# Substitutions in a minibinder for a Clostridium protein

The target was a putative Se/S carrier protein-like domain-containing protein from Clostridium.

Target sequence: MNIEIFNLITFNSTHSTIRAEKELLSMGIKVKVIPVPTEITSSCGLSIKISLDDLRKARKILLKEKIQVSGYYYIKKTGLIKEIRAIHE

Starting binder sequence: DELEKEIREDYKKLIKEMGEFLKEKKEKGFDVSEDEEILKRASKLPIDKKFIEAYRKIKKNSGFEEPLTKEQAMKLKKYILYKILEAQ

Structure prediction before any mutation:
């Protein structure tokens, strides 16, 4: 049974997602663009998958670059079971 | 060149599928003019060595690890088109 844990960052537009991807990669952070899971409501439909260890740095970068984020999430996938929690603040 | 042939076929399929999707949305009354412009520009790109290298990198940085709904797949295809145009 595979267990995968990561954070997800959602955006209001495709352009914001691409800007965020570019800035995070330029700072040496590994990211992957994935469609927003169907359990999460999003106007853009795209999100950035990032490791738990990189979230704090990513938040600071996105704030500094004034890139609007619609949400932050914690995701734990255990086989077919998916746990999704919004990260507030 | 097997890799090059595979990438050419994959990109042509992506362009075709996005075109079919946009035609369907337009017939349902949605405004797809901006998306059609993106698709038109993307379809004119030469598939040379630089294109192939960029396309491979872009696909590597995007996720298809789970079955996607049609809408999710189209959103990801749109992202890929934006990225390949930006790489020019």
């Amino acid at each position: 049974m595979n267990i995968e844990i990561f954070n997800l960052i959602t955006f209001n537009s495709t352009h914001s997602t691409i800007r965020a991807e570019k800035e995070l990669l330029s700072m040496g952070i590994k990211v992957k663009v994935i469609p927003v899971p169907t359990e999460i409501t999003s106007s853009c439909g795209l999100s950035i998958k990032i490791s738990l260890d990189d979230l704090r740095k990513a938040r600071k970068i996105l704030l500094k670059e004034k890139i609007q984020v619609s949400g932050y999430y914690y995701i734990k996938k255990t086989g077919l079971i998916k746990e999704i929690r919004a990260i507030h603040e | 060149d097997e890799l090059e042939k595979e990438i050419r076929e994959d990109y042509k399929k992506l362009i075709k599928e996005m075109g079919e999707f946009l035609k369907e949305k337009k017939e349902k009354g949605f405004d797809v003019s901006e998306d059609e412009e993106i698709l038109k520009r993307a379809s004119k790109l030469p598939i040379d060595k630089k294109f192939i290298e960029a396309y491979r990198k872009i696909k590597k940085n995007s996720g298809f690890e789970e079955p996607l709904t049609k809408e999710q797949a189209m959103k990801l295809k749109k992202y890929i088109l934006y990225k390949i145009l930006e790489a020019q």

Every structure and effect described here came from computational prediction, not from measurement.

## Variant 1

Binder tyrosine 79 was changed to tryptophan and lysine 83 to tyrosine, both in helix 4. Tyr79 had lain against target Ile18, Val33 and Leu46 and hydrogen-bonded to Glu21, which also formed a salt bridge with binder Lys83. Swapping in the pair left a weaker predicted binder than the starting design. No reliable pose emerged; extra bulk or lost bonds to Glu21 may have been responsible.

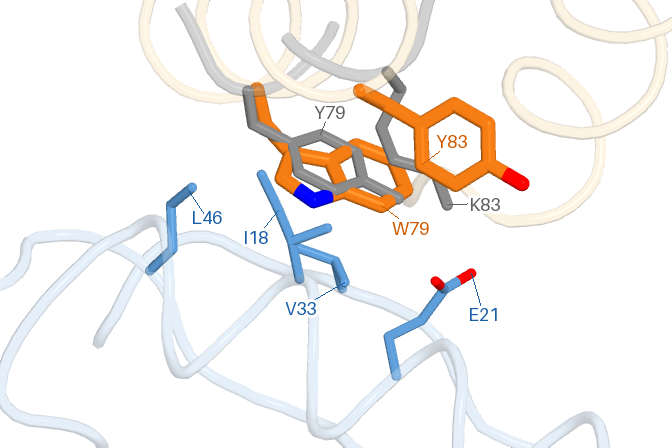
Tyrosine 79 to tryptophan and lysine 83 to tyrosine, with old side chains gray, new ones orange, and target Ile18, Glu21, Val33 and Leu46 blue. In every panel, a dashed line is a polar contact in that particular model; the description keeps to bonds found in a majority of the models.

## Variant 2

Serine 62, a binder loop residue grazing target Lys32 and Val33, was changed to valine. Predicted binding strength grew, and the substitution was kept. Valine made equally little contact, but binder Lys60 gained a backbone hydrogen bond to target Lys32. The branched side chain may have favored an extended backbone beside the target strand.

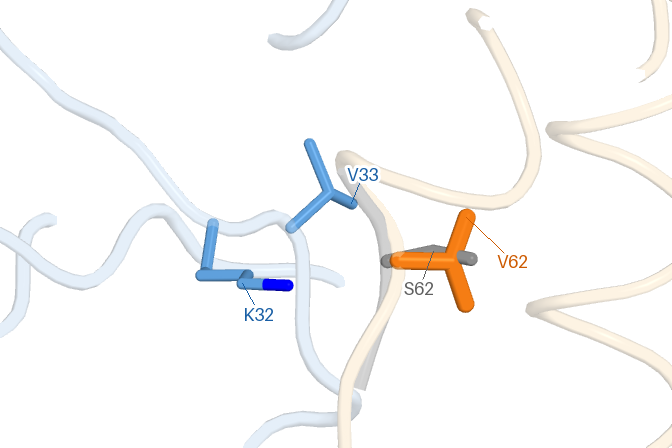
Serine 62 to valine, beside target Lys32 and Val33.

## Variant 3

Binder lysine 83, paired with target Glu21, was changed to glutamate, and glutamate 86, near target Ile18, to aspartate. Relative to the best design so far, this was predicted to be highly detrimental. The binder could not be placed with confidence. A negative charge facing Glu21 was a plausible cause, although the substitutions were not separated.

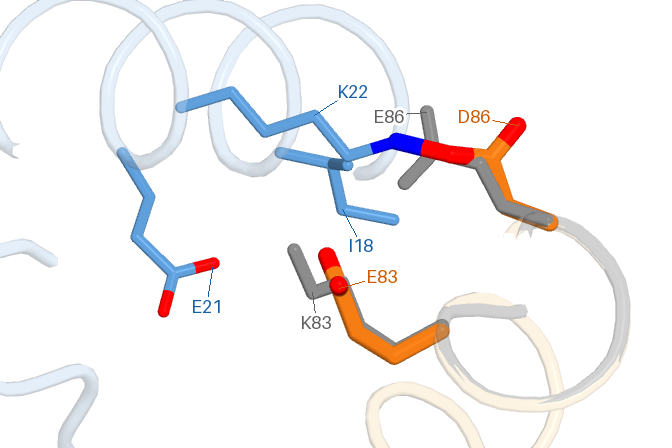
Lysine 83 to glutamate and glutamate 86 to aspartate, with target Ile18, Glu21 and Lys22.

## Variant 4

Binder tyrosine 79, set among target Ile18, Glu21, Val33 and Leu46, was changed to arginine. The variant was predicted to bind far worse. Its pose was uncertain, but a charged group probably suited this largely hydrophobic patch poorly, even with Glu21 nearby.

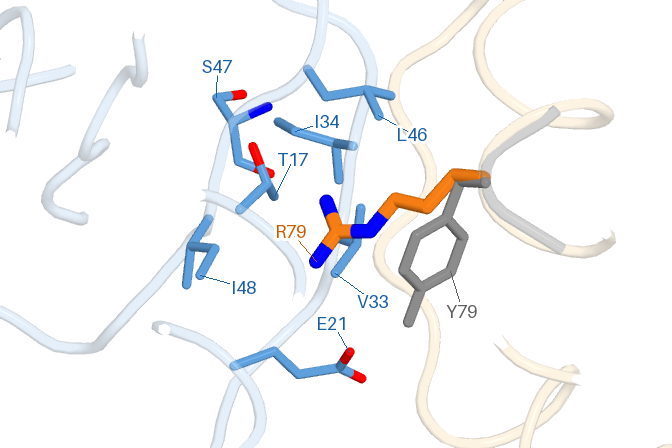
Tyrosine 79 to arginine, overlaid on the earlier pose, with target Thr17, Glu21, Val33 and Leu46.

## Variant 5

Binder glutamate 66 was changed to methionine and glutamate 86 to serine. Glu66, in the loop, had paired with target Lys82 while lying near the like-charged Glu39; Glu86 had brushed target Ile18. Once both were introduced, the modelled interaction strengthened, and both were carried forward.

Neither new residue held a steady contact, but binder Asn61 reached target Leu25, and binder Tyr79 reached target Thr14 and Thr17. The benefit may therefore have been indirect.

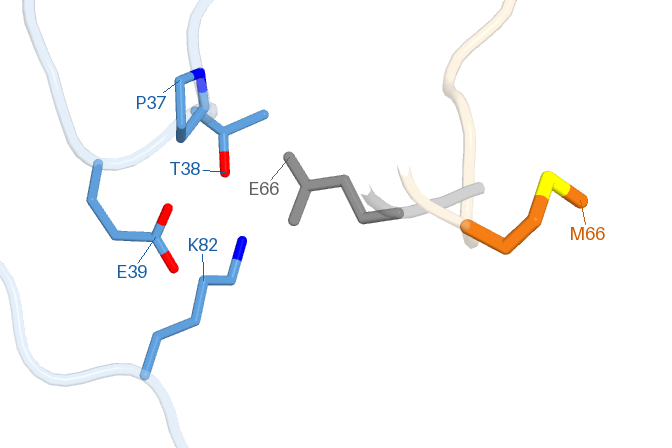
Glutamate 66 to methionine, with target Pro37, Thr38, Glu39 and Lys82.

## Variant 6

Proline 67, a binder loop residue without lasting target contact, was changed to alanine. Swapping it in gave a stronger predicted binder, which became the best design so far. Ala67 only grazed target Pro35, but binder Met66 now met target Phe6 and Ile34, and binder Leu76 also reached Ile34. Removing proline's ring possibly let the loop settle differently.

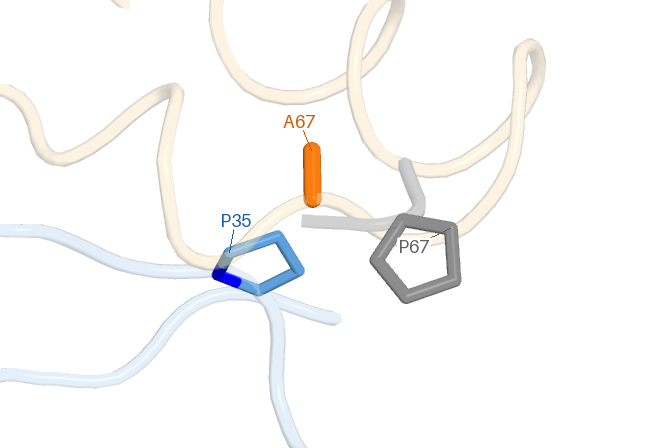
Proline 67 to alanine near target Pro35, with the old binder overlaid on the new pose.

## Variant 7

Binder lysine 60, in helix 3, was changed to glutamine and glutamine 72, in helix 4, to tryptophan. The former had made a backbone hydrogen bond to target Lys32, and the latter had rested on target Pro35. Computed binding strength shrank sharply. No dependable pose remained. Since glutamine can make the same backbone bond, crowding by tryptophan was a reasonable but unproven explanation.

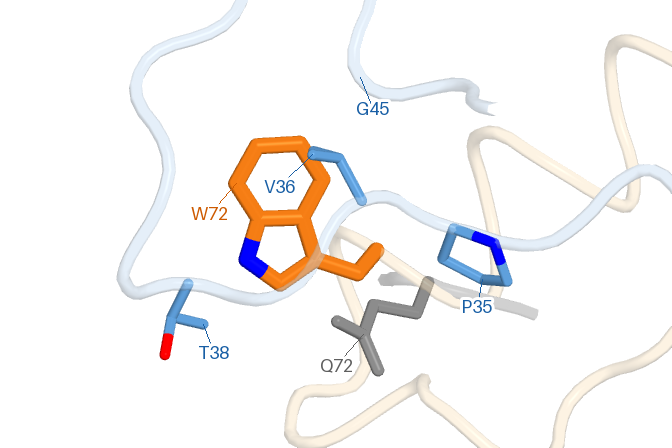
Glutamine 72 to tryptophan, with target Pro35, Val36, Thr38 and Gly45.

## Variant 8

Binder tyrosine 82, which touched target Thr14 from helix 4, was changed to isoleucine. This was predicted to be strongly detrimental relative to the best design so far. Ile82 touched both Thr14 and Ile18, so local contacts did not explain the drop. The binder may have shifted, since its Asn61 lost target Leu25 and its Met66 lost target Phe6 and Ile34.

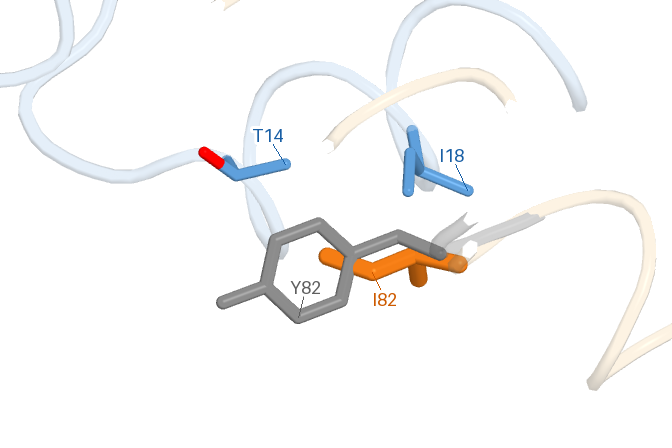
Tyrosine 82 to isoleucine, beside target Thr14 and Ile18.

## Variant 9

Binder tyrosine 79 was changed to arginine and tyrosine 82 to glutamine. Both rings had touched target Thr14, and Tyr79 had also covered the patch around target Ile18, Val33 and Leu46. The variant was expected to bind far worse. It had no trustworthy pose, perhaps because flexible polar chains could not replace the aromatic packing.

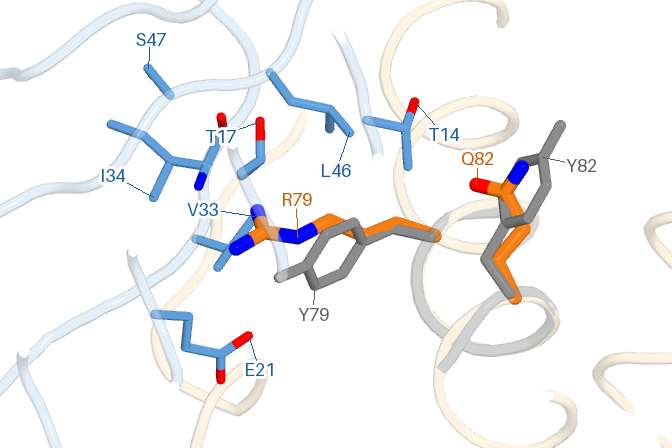
Tyrosine 79 to arginine and tyrosine 82 to glutamine, overlaid on the earlier pose, with target Thr14, Glu21, Val33 and Leu46.

## Variant 10

Binder glycine 63 and lysine 83 were both changed to glutamate. Gly63, in the loop, had bonded backbone to backbone with target Val33, and Lys83 had paired with target Glu21. With these introduced, the predicted interaction weakened greatly.

Glu63 kept the backbone bond and gained a salt bridge to target Lys49, but lay near target Glu4, while Glu83 faced Glu21. Repulsion at either site may have outweighed the gain.

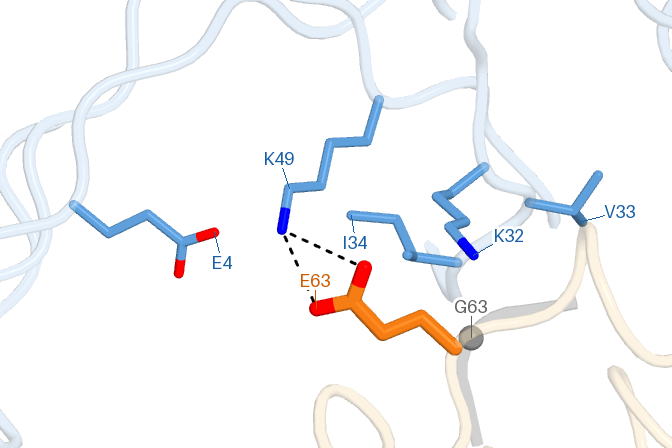
Glycine 63 to glutamate, with target Glu4, Val33 and Lys49.

## Variant 11

Binder leucine 68 was changed to arginine and leucine 76 to glycine. Leu68, in the loop, had skimmed target Lys82, while Leu76, in helix 4, had covered target Val33, Ile34 and Pro35. The swap left an about equally good predicted binder and was not kept.

Arg68 sat near the like-charged Lys82, and Gly76 made little contact. New packing of binder Met66 against target Pro37 and Ile75 may have compensated.

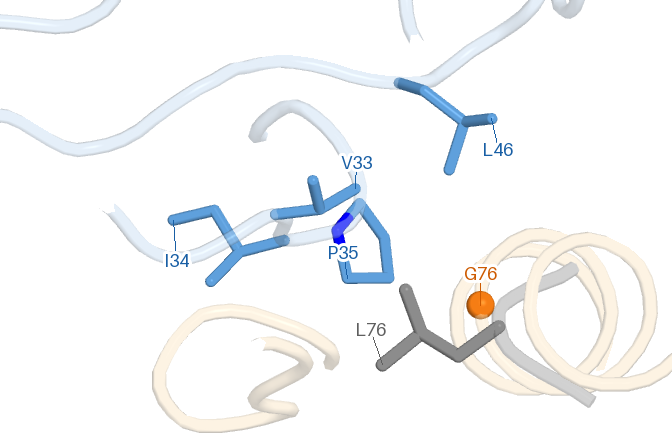
Leucine 76 to glycine, with target Val33, Ile34, Pro35 and Leu46.

## Variant 12

Binder asparagine 61 was changed to histidine and methionine 66 to lysine. Asn61, in helix 3, had touched target Leu25 and bonded to the Val33 backbone; Met66 had lain against target Phe6 and Ile34. Predicted binding strength shrank. His61 preserved both interactions, whereas Lys66 found no stable partner, possibly because nearby target lysines disfavored another positive charge.

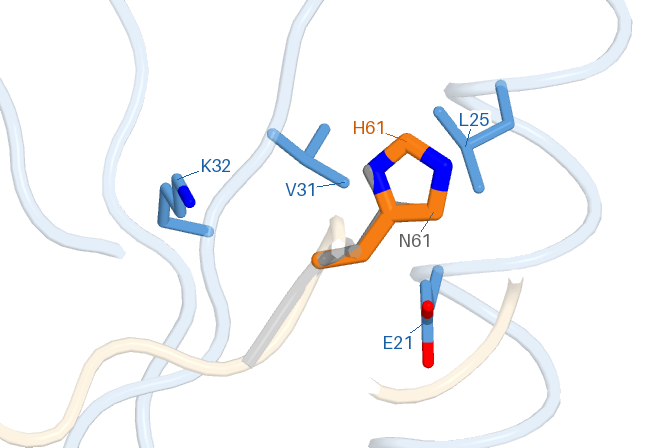
Asparagine 61 to histidine, with target Glu21, Leu25, Val31 and Lys32.

## Variant 13

Binder alanine 67, lightly touching target Pro35, was changed to leucine. Against the best design so far, this was computed to be very detrimental. Leu67 merely brushed target Leu80, and binder Met66 lost target Phe6 and Ile34. Together with the proline result, this suggested that a small residue here helped position the loop.

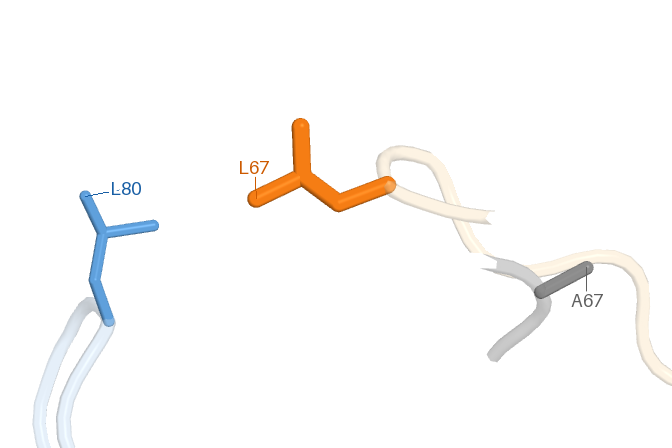
Alanine 67 to leucine near target Leu80, with the old binder overlaid on the new pose.

## Variant 14

Binder methionine 66, against target Phe6 and Ile34, was changed back to glutamate, and tyrosine 82, against target Thr14, to isoleucine. The variant was predicted to bind better, and both substitutions were kept.

Glu66 still touched Ile34 and formed salt bridges with target Lys49 and Lys77, despite nearby Glu4. Ile82 made only slight contact. This design differed from variant 8 only at position 66, so glutamate accounted for the recovery, probably through salt bridges it had lacked before variant 5.

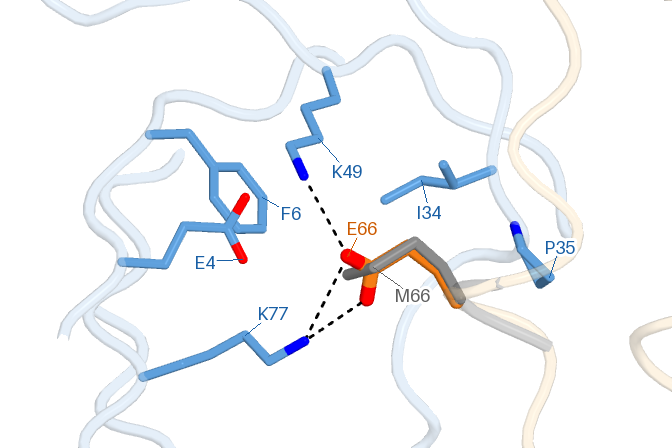
Methionine 66 to glutamate, with target Glu4, Phe6, Ile34, Lys49 and Lys77.

## Variant 15

Binder glutamate 66 was changed to asparagine and glutamine 72 to isoleucine. Glu66 had bridged target Lys49 and Lys77; Gln72 had touched target Pro35 and hydrogen-bonded to the Val36 backbone. Once these were introduced, the modelled interaction weakened severely. Both new residues touched Pro35, but this packing apparently could not replace the lost salt bridges and hydrogen bond.

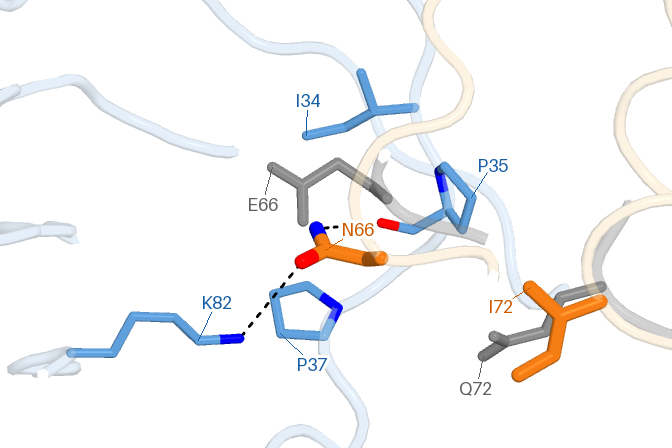
Glutamate 66 to asparagine and glutamine 72 to isoleucine near target Ile34, Pro35 and Pro37, with the old binder overlaid on the new pose.

## Variant 16

Binder tyrosine 79, which spanned target Thr14, Thr17, Ile18, Val33 and Leu46 and hydrogen-bonded to Glu21, was changed to glutamate. The swap left a much weaker predicted binder. Glu79 retained only Ile18 and Leu46. As with arginine, a charged chain seemed a poor replacement for a broad ring tipped with a hydroxyl.

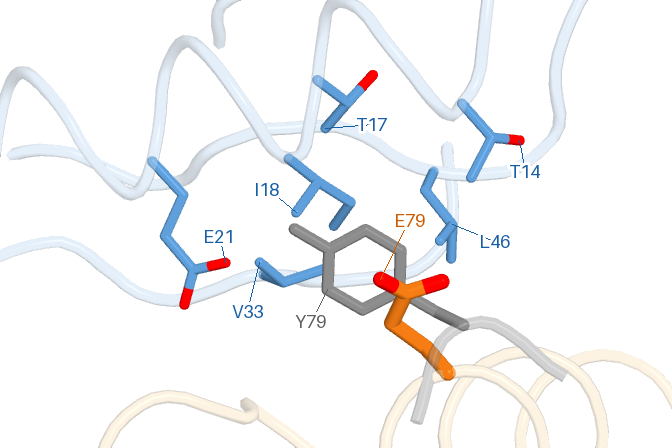
Tyrosine 79 to glutamate, with target Thr14, Thr17, Ile18, Glu21, Val33 and Leu46.

## Variant 17

Binder glutamate 66, the partner of target Lys49 and Lys77, was changed to valine, and lysine 75, touching target Gly45 from helix 4, to methionine. Predicted binding strength shrank greatly. Met75 lay across target Cys44, Gly45 and Leu46, but Val66 made no consistent contact, and binder Tyr79 lost target Thr14 and Thr17. The missing salt bridges probably contributed, though either substitution could have done harm.

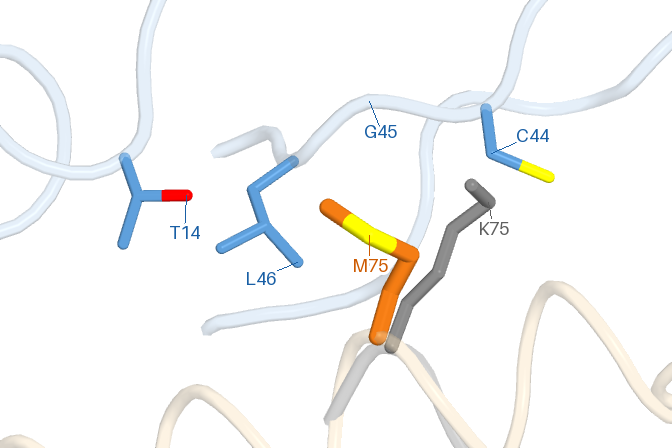
Lysine 75 to methionine, with target Thr14, Cys44, Gly45 and Leu46.

## What the target wanted from a binder

Variant 14 was the best overall, with far better predicted binding than the start. It carried serine 62 to valine, proline 67 to alanine, tyrosine 82 to isoleucine and glutamate 86 to serine, with the original Glu66 restored.

Final binder sequence: DELEKEIREDYKKLIKEMGEFLKEKKEKGFDVSEDEEILKRASKLPIDKKFIEAYRKIKKNVGFEEALTKEQAMKLKKYILIKILSAQ

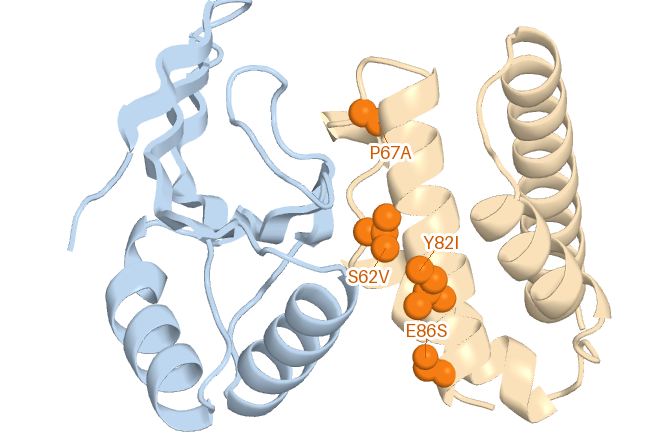
The final complex, with the target pale blue, the binder pale orange and side chains that differ from the start as orange spheres.

On binder helix 4, the predictions favored tyrosine at 79, covering target Ile18, Val33 and Leu46 and bonding to Glu21, and lysine at 83, complementing that same glutamate. Binder Gln72, Lys75 and Leu76 extended the interface around target Pro35 and Gly45, although losing Leu76 was tolerated in one paired substitution.

Along the target strand, the favored design used backbone hydrogen bonds from binder positions 60, 61 and 63 to target Lys32 and Val33. Its loop had valine at 62, a small residue at 67, and a negative charge at 66 reaching target Lys49 and Lys77.

The predictions disfavored a charged residue at binder position 79, leucine at 67, and isoleucine at 82 alongside methionine at 66. Glutamate at 83 and large hydrophobic residues at 72 also appeared best avoided, though that evidence came only from paired substitutions.